Reading side-chain changes in a minibinder for dephospho-CoA kinase

The surface this binder covers on bacterial dephospho-CoA kinase runs from a helical patch with an exposed phenylalanine to stretches rich in charged and polar side chains. The binder is an 86-residue minibinder that meets this surface with three helices and nearby loops. All structures and binding changes here are computed, not measured.

The target sequence is: MVTILGITGGIGSGKSTASKILGELGAFVIDADVVGHKIYQPDTPAWREIVETFGDEVIASDRTIDRTKLGAIVFSAPEKLEALNKITHGKIYSYIQGQIDYIRAHDPNRVIAVEAAILLEAGWRSLVEALWVVVASEDVVINRLQTYKNMSEDQARARINAQMTNDERIAQADQVIWNNGELHDLQQAVETSWQRLNG

The starting binder is: SISEADLSPSARRMLRYLRREFFQFLDDHDDSDDLDENKKAFNKFDKKMQKLINDGDYSEDEKEVLKAFMSRMARLFGFLFGFSDS

Folding the sequences together gives this model.
């Protein structure tokens, strides 16, 4: 029985909506973006490694990370940006694993859904037992980005092209959730896949 | 394809402008903990910069370099402020 589920998808695919539906069905949803935001707090493992790697100059007087100074350092040096990337991804992984371990110890039958846009790129597949990929066709994604995010077509295409392709994501999926239609269609697709997990 | 070193003077001025505006954007949002508002603000910023690039009198090769610079800024924004869908 699968109890740890990964949810991923490209920009505009609707992965966050799919995760909300899973939450309504009873899953405990861990949003990797929320976790990423938390790990930058003073004296966390990520904070300590950032200070060790980039120096005290990236720390503001209140001991928070000075994002402008850190940005300036890593922007001009690609190897430093990669170092920051590795620190961030590693610490988010550890934090999510800790949350999974806690929930499993206290509610071992609860399905946990880890939602992360970069789940595959960051190498987090090992956190989950099964991977669901939410997919929308390029036309649909461009229309959504233009309509709901006020992006131009060029901006939308640039964002899509900067990411892993749908084919690359699908190749790694245990379940593909197509989201080319309306919310009702997505809800039905998620509910059907949920029934298969529990059945 | 061309590198940043090959840009015309006008395209190079745009590159410096994009960099300056990006770091002003970071400074303006450095204290913000609202992930959704930060994503919305960056999308508005990016749209404005893309329009300036597209409307400018630059070659297609130069526009490509300027847009690649914007993509680098978007990725850095995500790392500094948390994950994004981009």
């Amino acid at each position: 029985m699968v109890t740890i589920l990964g949810i991923t998808g490209g920009i505009g695919s609707g992965k966050s909506t799919a995760s909300k539906i899973l939450g309504e069905l009873g899953a405990f949803v861990i949003d990797a973006d929320v976790v990423g935001h938390k790990i930058y707090q003073p004296d966390t493992p990520a904070w300590r490694e950032i200070v060790e790697t980039f120096g005290d100059e990236v720390i503001a007087s209140d001991r928070t990370i000075d994002r402008t100074k850190l940005g300036a350092i890593v922007f001009s040096a690609p190897e430093k940006l990669e170092a920051l990337n590795k620190i961030t991804h590693g610490k988010i992984y550890s934090y999510i694993q800790g949350q999974i371990d806690y929930i499993r110890a206290h509610d071992p039958n609860r399905v946990i859904a880890v939602e992360a846009a970069i789940l595959l790129e960051a190498g987090w597949r090992s956190l989950v037992e099964a991977l669901w990929v939410v997919v929308a066709s390029e036309d649909v994604v461009i229309n959504r980005l233009q309509t709901y995010k006020n992006m131009s077509e060029d901006q939308a295409r640039a964002r899509i092209n900067a990411q892993m392709t749908n084919d690359e994501r699908i190749a790694q999926a245990d379940q593909v959730i197509w989201n080319n239609g309306e919310l009702h269609d997505l809800q039905q697709a998620v509910e059907t896949s949920w029934q298969r997990l529990n059945g | 394809s061309i590198s940043e070193a090959d840009l015309s003077p006008s395209a190079r001025r745009m590159l410096r402008y994009l960099r300056r505006e990006f770091f002003q954007f970071l400074d303006d949002h450095d204290d913000s903990d609202d992930l959704d508002e930060n994503k919305k603000a960056f999308n508005k910023f990016d749209k404005k910069m893309q329009k300036l690039i597209n409307d400018g009198d630059y070659s297609e090769d130069e526009k490509e370099v300027l847009k690649a610079f914007m993509s680098r800024m978007a990725r850095l924004f995500g790392f500094l402020f948390g994950f994004s869908d981009s």

Each design makes one or two replacements in the parent, meaning the best binder so far.

Is R72V expected to increase the binder's affinity for the target? No, a decrease is expected. In the parent, R72 in helix 3 rests against target F75. Valine may be too short to cover that ring, but the variant cannot be placed reliably on the target, so this explanation is tentative. The parent keeps R72.

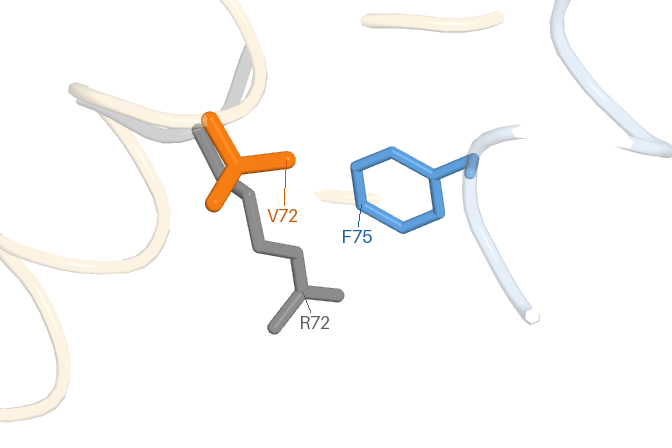
R72V beside target F75, with the old side chain gray, the new one orange and the target residue blue. These views use one predicted model apiece and draw its polar contacts as dashes; only those that persist from model to model count as bonds in the text.

What consequence do D46L and F81V together have for binding? Predicted binding becomes much weaker, and both are dropped. Binder D46 in helix 2 hydrogen-bonds to target Q155 and forms a salt bridge with R159, while binder F81 in helix 3 lies against target R67. Leucine cannot supply those polar bonds, and valine offers less surface than phenylalanine. Either loss could matter, and the variant's modelled position is too uncertain to show its contacts.

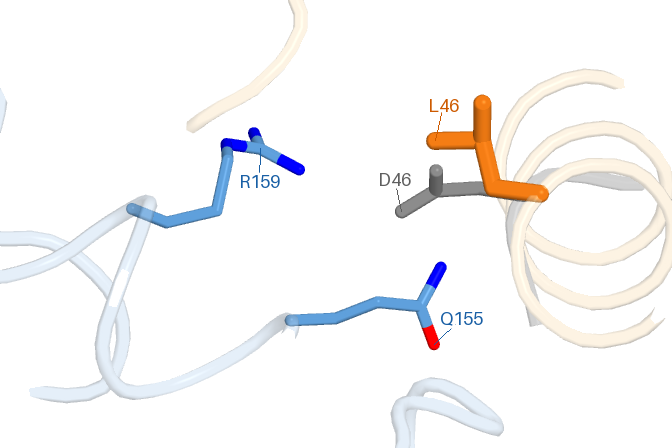
D46L with target Q155 and R159.

Is it true, as a colleague thinks, that the F83L variant binds more poorly than the parent? No, predicted binding is comparable. F83, in the binder's tail loop, contacts target D33, H89 and I92, whereas leucine only grazes that aspartate. Elsewhere, binder K47 gains a hydrogen bond to target N150, which may offset the lost packing. The parent stays.

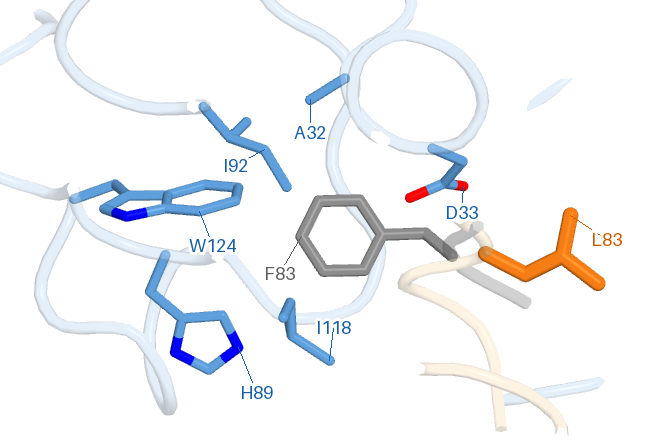
F83L with target residues including D33, H89 and I92.

True or false: with S86F, the binder no longer binds as well as the parent? False; it is predicted to bind better. Serine at the binder's tip only brushes target I11 and R159, while phenylalanine settles against R159, plausibly because a flat ring suits arginine's broad side chain. Binder K47 also gains a hydrogen bond to target N150, and binder S32 loses a backbone hydrogen bond with target R67. S86F is carried forward.

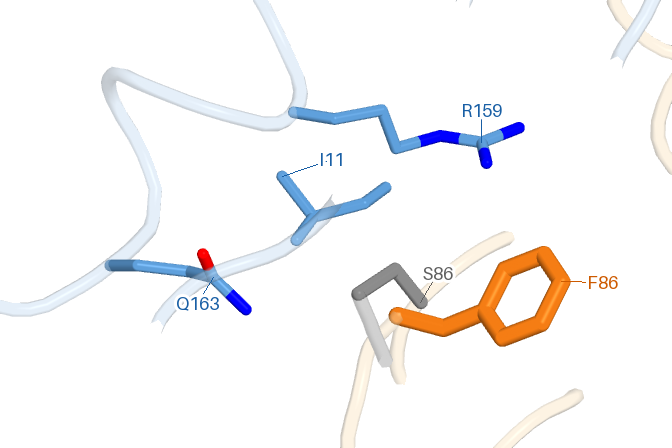
S86F with target I11, R159 and Q163.

Is the variant with F69V and M73W predicted to improve on the parent? No, it is a step backward and is set aside. Both original helix 3 residues touch target F75. Tryptophan still does, but valine makes no lasting target contact. Binder L76 also leaves target G71, although binder K39 gains a salt bridge to target D33. Poorer packing around the target's F75 is a likely cause, but neither replacement can be blamed alone.

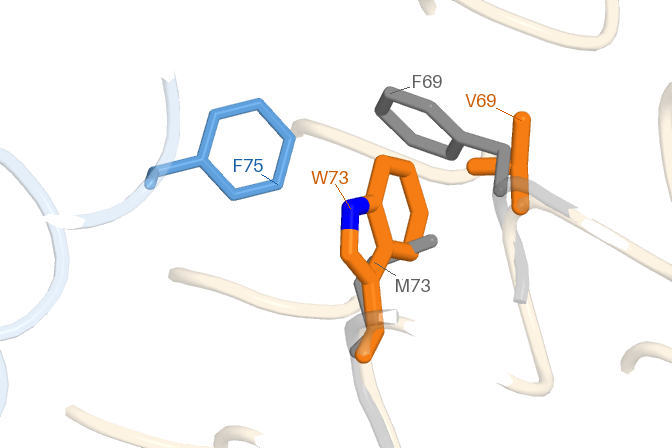
F69V and M73W with target F75.

Is D85S expected to increase affinity? No, little change is expected. D85 in the binder's tail sits near another negative charge, target D33. Serine removes that pairing but only skims target D33, A117 and Q163, while binder K39 gains a salt bridge to target D33. These seemingly helpful changes do not explain the flat result, and D85 stays.

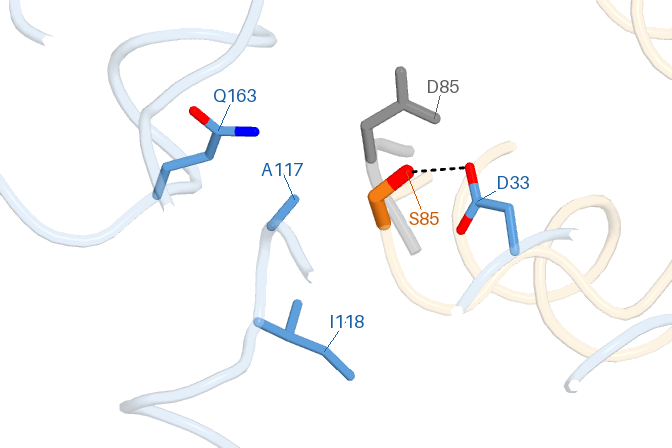
D85S with target D33, A117, I118 and Q163.

What does F79I do to binding? Predicted binding becomes much stronger. Binder F79 in helix 3 makes a backbone hydrogen bond with target Y40 and touches L81 and N85. Isoleucine keeps all of these and adds target L84, suggesting that a smaller aliphatic side chain fits better here than a ring. Contacts gained elsewhere may help too: binder K39 and R75 form salt bridges with target D33 and E82 respectively, and binder F83 meets target D33. This design becomes the parent.

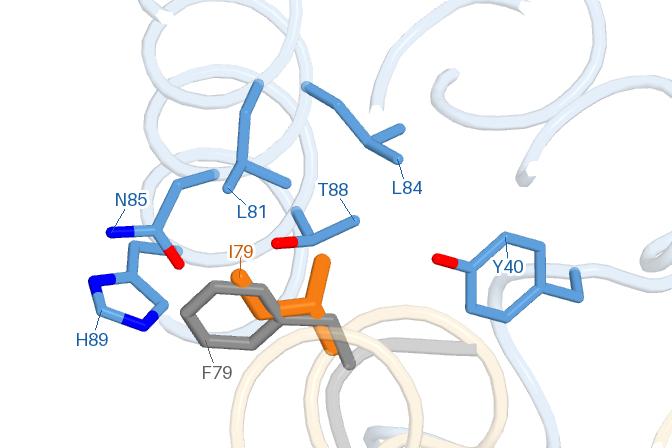
F79I with target residues including Y40, L81, L84 and N85.

A colleague suspects that D33E weakens binding; is that so? No, the prediction is comparable to the parent's. Binder D33, in the loop after helix 1, hydrogen-bonds to target H37, and glutamate does the same. The loop apparently accommodates a longer side chain bearing the same acidic group. The replacement is not kept.

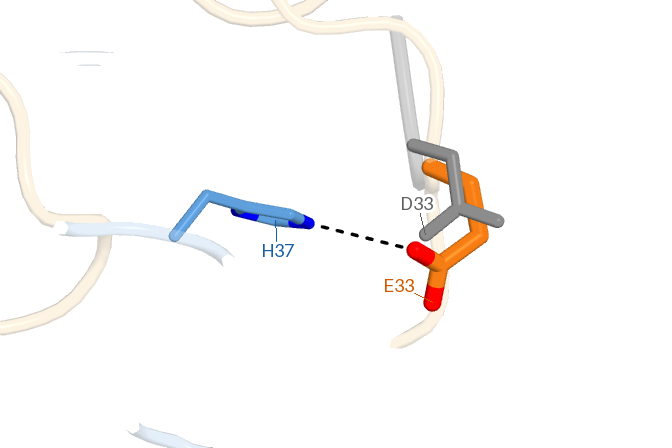
Binder replacement D33E with target H37.

True or false: with F23L and L80I, the binder binds less well than the parent? True, according to the prediction. Binder F23 in helix 1 spans target G71, A72 and F75, but leucine reaches only A72. In helix 3, isoleucine keeps L80's contacts with target R67 but loses target L70 and G71. Binder R19 gains a hydrogen bond to target S76, and binder L76 reaches target V74 and L81, yet these seem not to repay the thinner packing. Neither replacement is retained.

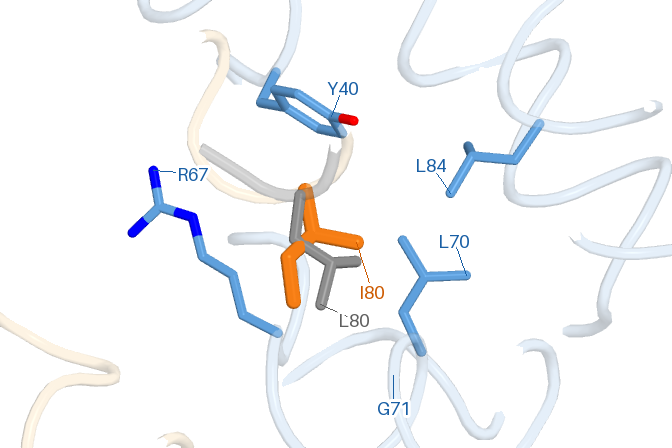
L80I with target residues including R67, L70 and G71.

Would the S32N variant be predicted to improve on the parent? No, the two are roughly equal. Serine and asparagine at this binder loop position both make only glancing contact with target H37, so the side chain probably contributes little. Binder R72 loses its contact with target F75 at no evident cost. The parent is unchanged.

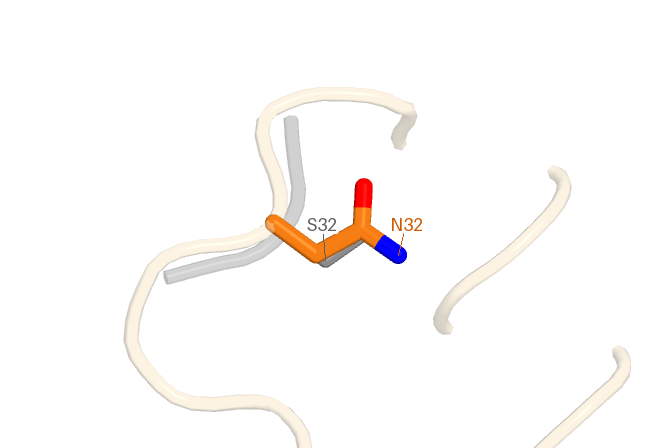
S32N, with no target residue near enough to be drawn.

Are R19L and K47N together expected to increase affinity? No, it is expected to stay about level. In helix 1, leucine leans on target F75 as arginine does, suggesting that this contact needs no charge. In helix 2, binder K47 lies against target N150 and Q155; asparagine keeps Q155 and trades N150 for a hydrogen bond to target S152. Neither replacement goes forward.

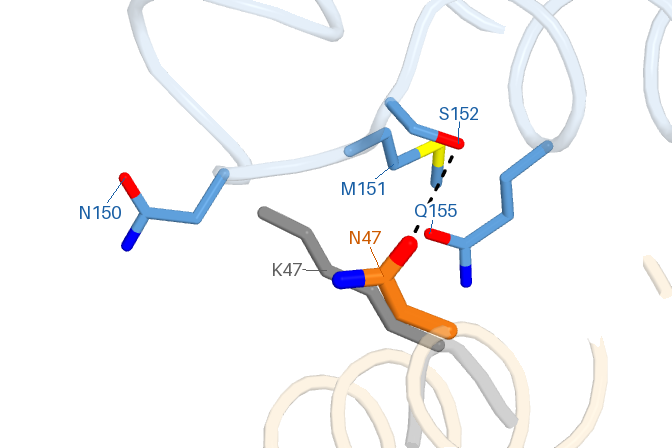
K47N with target N150, M151, S152 and Q155.

What consequence do F42D and N43V have for binding? Essentially none is predicted. In helix 2, binder F42 scarcely reaches target R159, whereas aspartate forms a salt bridge with it. Next door, valine loses N43's hydrogen bond to that arginine while keeping contacts with target M151 and Q155, so gain and loss may cancel. Other contacts shift too: binder D30 exchanges a salt bridge with target R67 for hydrogen bonds to T68, and binder I79 leaves target L81. The parent stands.

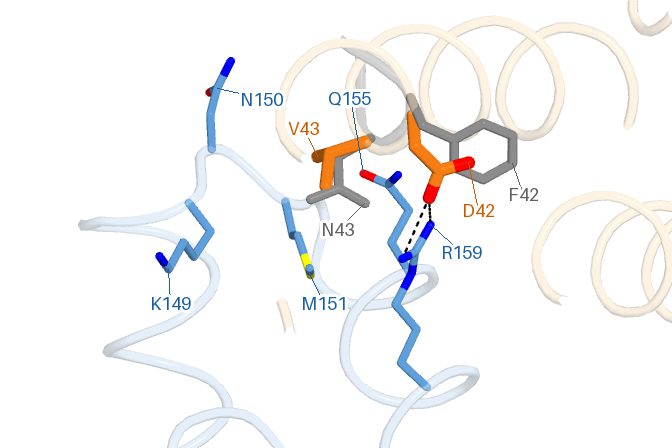
F42D and N43V with target residues including M151, Q155 and R159.

Is it true that the K47H variant binds more poorly than the parent? No, computed binding is similar. Histidine gives up the lysine's packing against target N150 and Q155, making only faint contact with them and S152. Together with the earlier asparagine variant, this suggests a tolerant position on helix 2. The parent keeps K47.

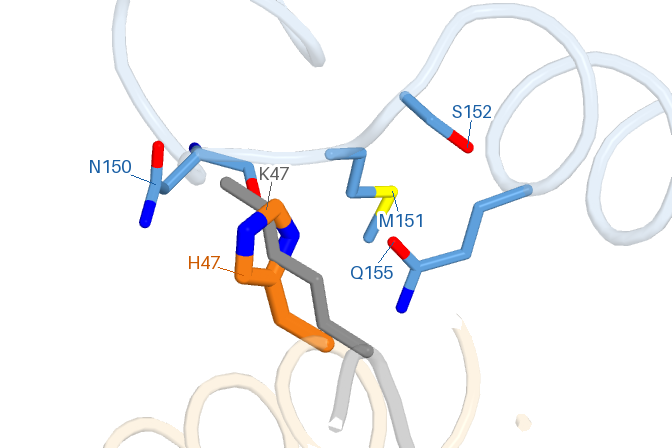
K47H with target N150, M151, S152 and Q155.

True or false: with I79L and S84N, the binder falls behind the parent? False; it is predicted to bind about as well. Leucine in helix 3 keeps target Y40, L84 and N85 and exchanges L81 for T88, consistent with either aliphatic side chain fitting. In the tail, asparagine preserves serine's contacts with target D33 and I118 and adds a hydrogen bond to the backbone of target A32. Binder R75 loses its salt bridge with target E82. Neither replacement is adopted.

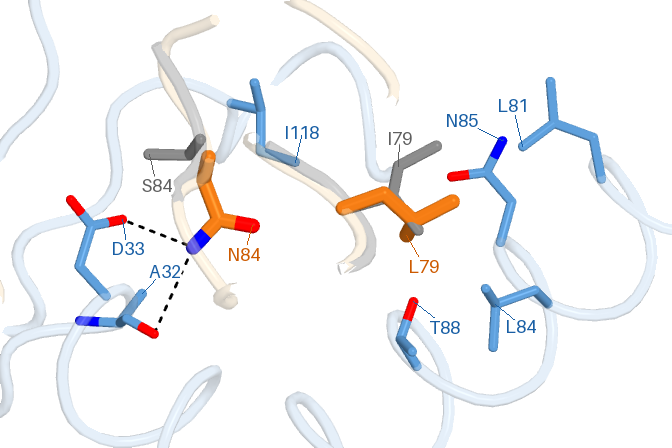
I79L and S84N with target residues including A32, D33, L81, L84 and T88.

Is the variant with R19Q and D30N predicted to improve on the parent? Yes, it is an improvement, and both are carried forward. Glutamine maintains helix 1's contact with target F75. Binder loop residue D30 forms a salt bridge with target R67 but lies near the negatively charged target D66. Neutral asparagine gives up the bridge, keeps the backbone bonds with R67 and hydrogen-bonds to D66. Binder R72 meanwhile slips off target F75. Relief of repulsion plausibly explains the gain, though neither replacement is tested alone.

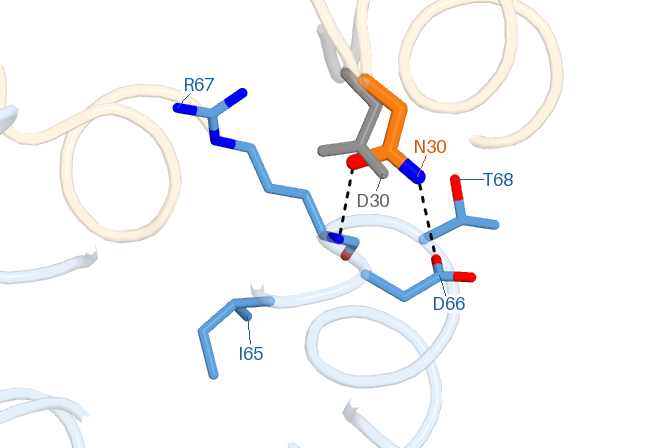
D30N with target I65, D66, R67 and T68.

Are Q50F and L76A together expected to increase affinity? Yes, an increase is expected, and both are kept. Binder Q50 in helix 2 hardly reaches target Q155, while phenylalanine lies across target D154, Q155 and A158. In helix 3, alanine retains L76's contact with target F75 and adds L81. Elsewhere, binder F22 meets target F75, and binder D27 and H29 gain hydrogen bonds with target T68 and R67 respectively, although binder L80 loses its backbone bond with that arginine. The added ring, a closer fit around alanine, or both may be responsible.

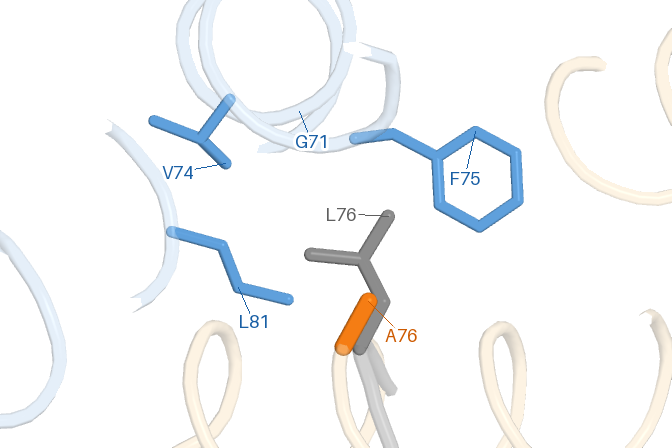
L76A with target G71, V74, F75 and L81.

The best design overall carries R19Q, D30N, Q50F, L76A, F79I and S86F, and is predicted to bind far better than the start. Its sequence is: SISEADLSPSARRMLRYLQREFFQFLDDHNDSDDLDENKKAFNKFDKKMFKLINDGDYSEDEKEVLKAFMSRMARAFGILFGFSDF

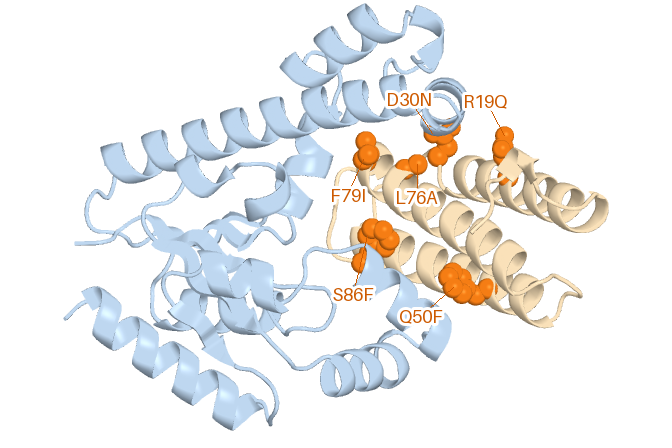
The whole final complex, with the target pale blue, the binder pale orange and side chains that differ from the start as orange spheres.

What, then, does this target want from a binder? The predictions favor broad packing around target L70, G71 and F75, supplied by binder F23, F69, R72, M73 and L80. Beside target L81, L84 and N85, they favor isoleucine or leucine over phenylalanine at binder position 79, and against target R159 they favor phenylalanine over serine at binder position 86.

With less certainty, because the evidence comes from pairs, they favor a neutral hydrogen-bonding residue at binder position 30 near target D66, and an aromatic ring at binder position 50 combined with a small side chain at 76. Binder positions 19, 32, 33, 47, 83 and 85 appear to tolerate the alternatives tried.

The changes to avoid are shortening binder R72 to valine, disturbing the F23 and L80 or F69 and M73 pairs, and above all giving up both the acidic D46 facing target R159 and the aromatic F81 facing target R67.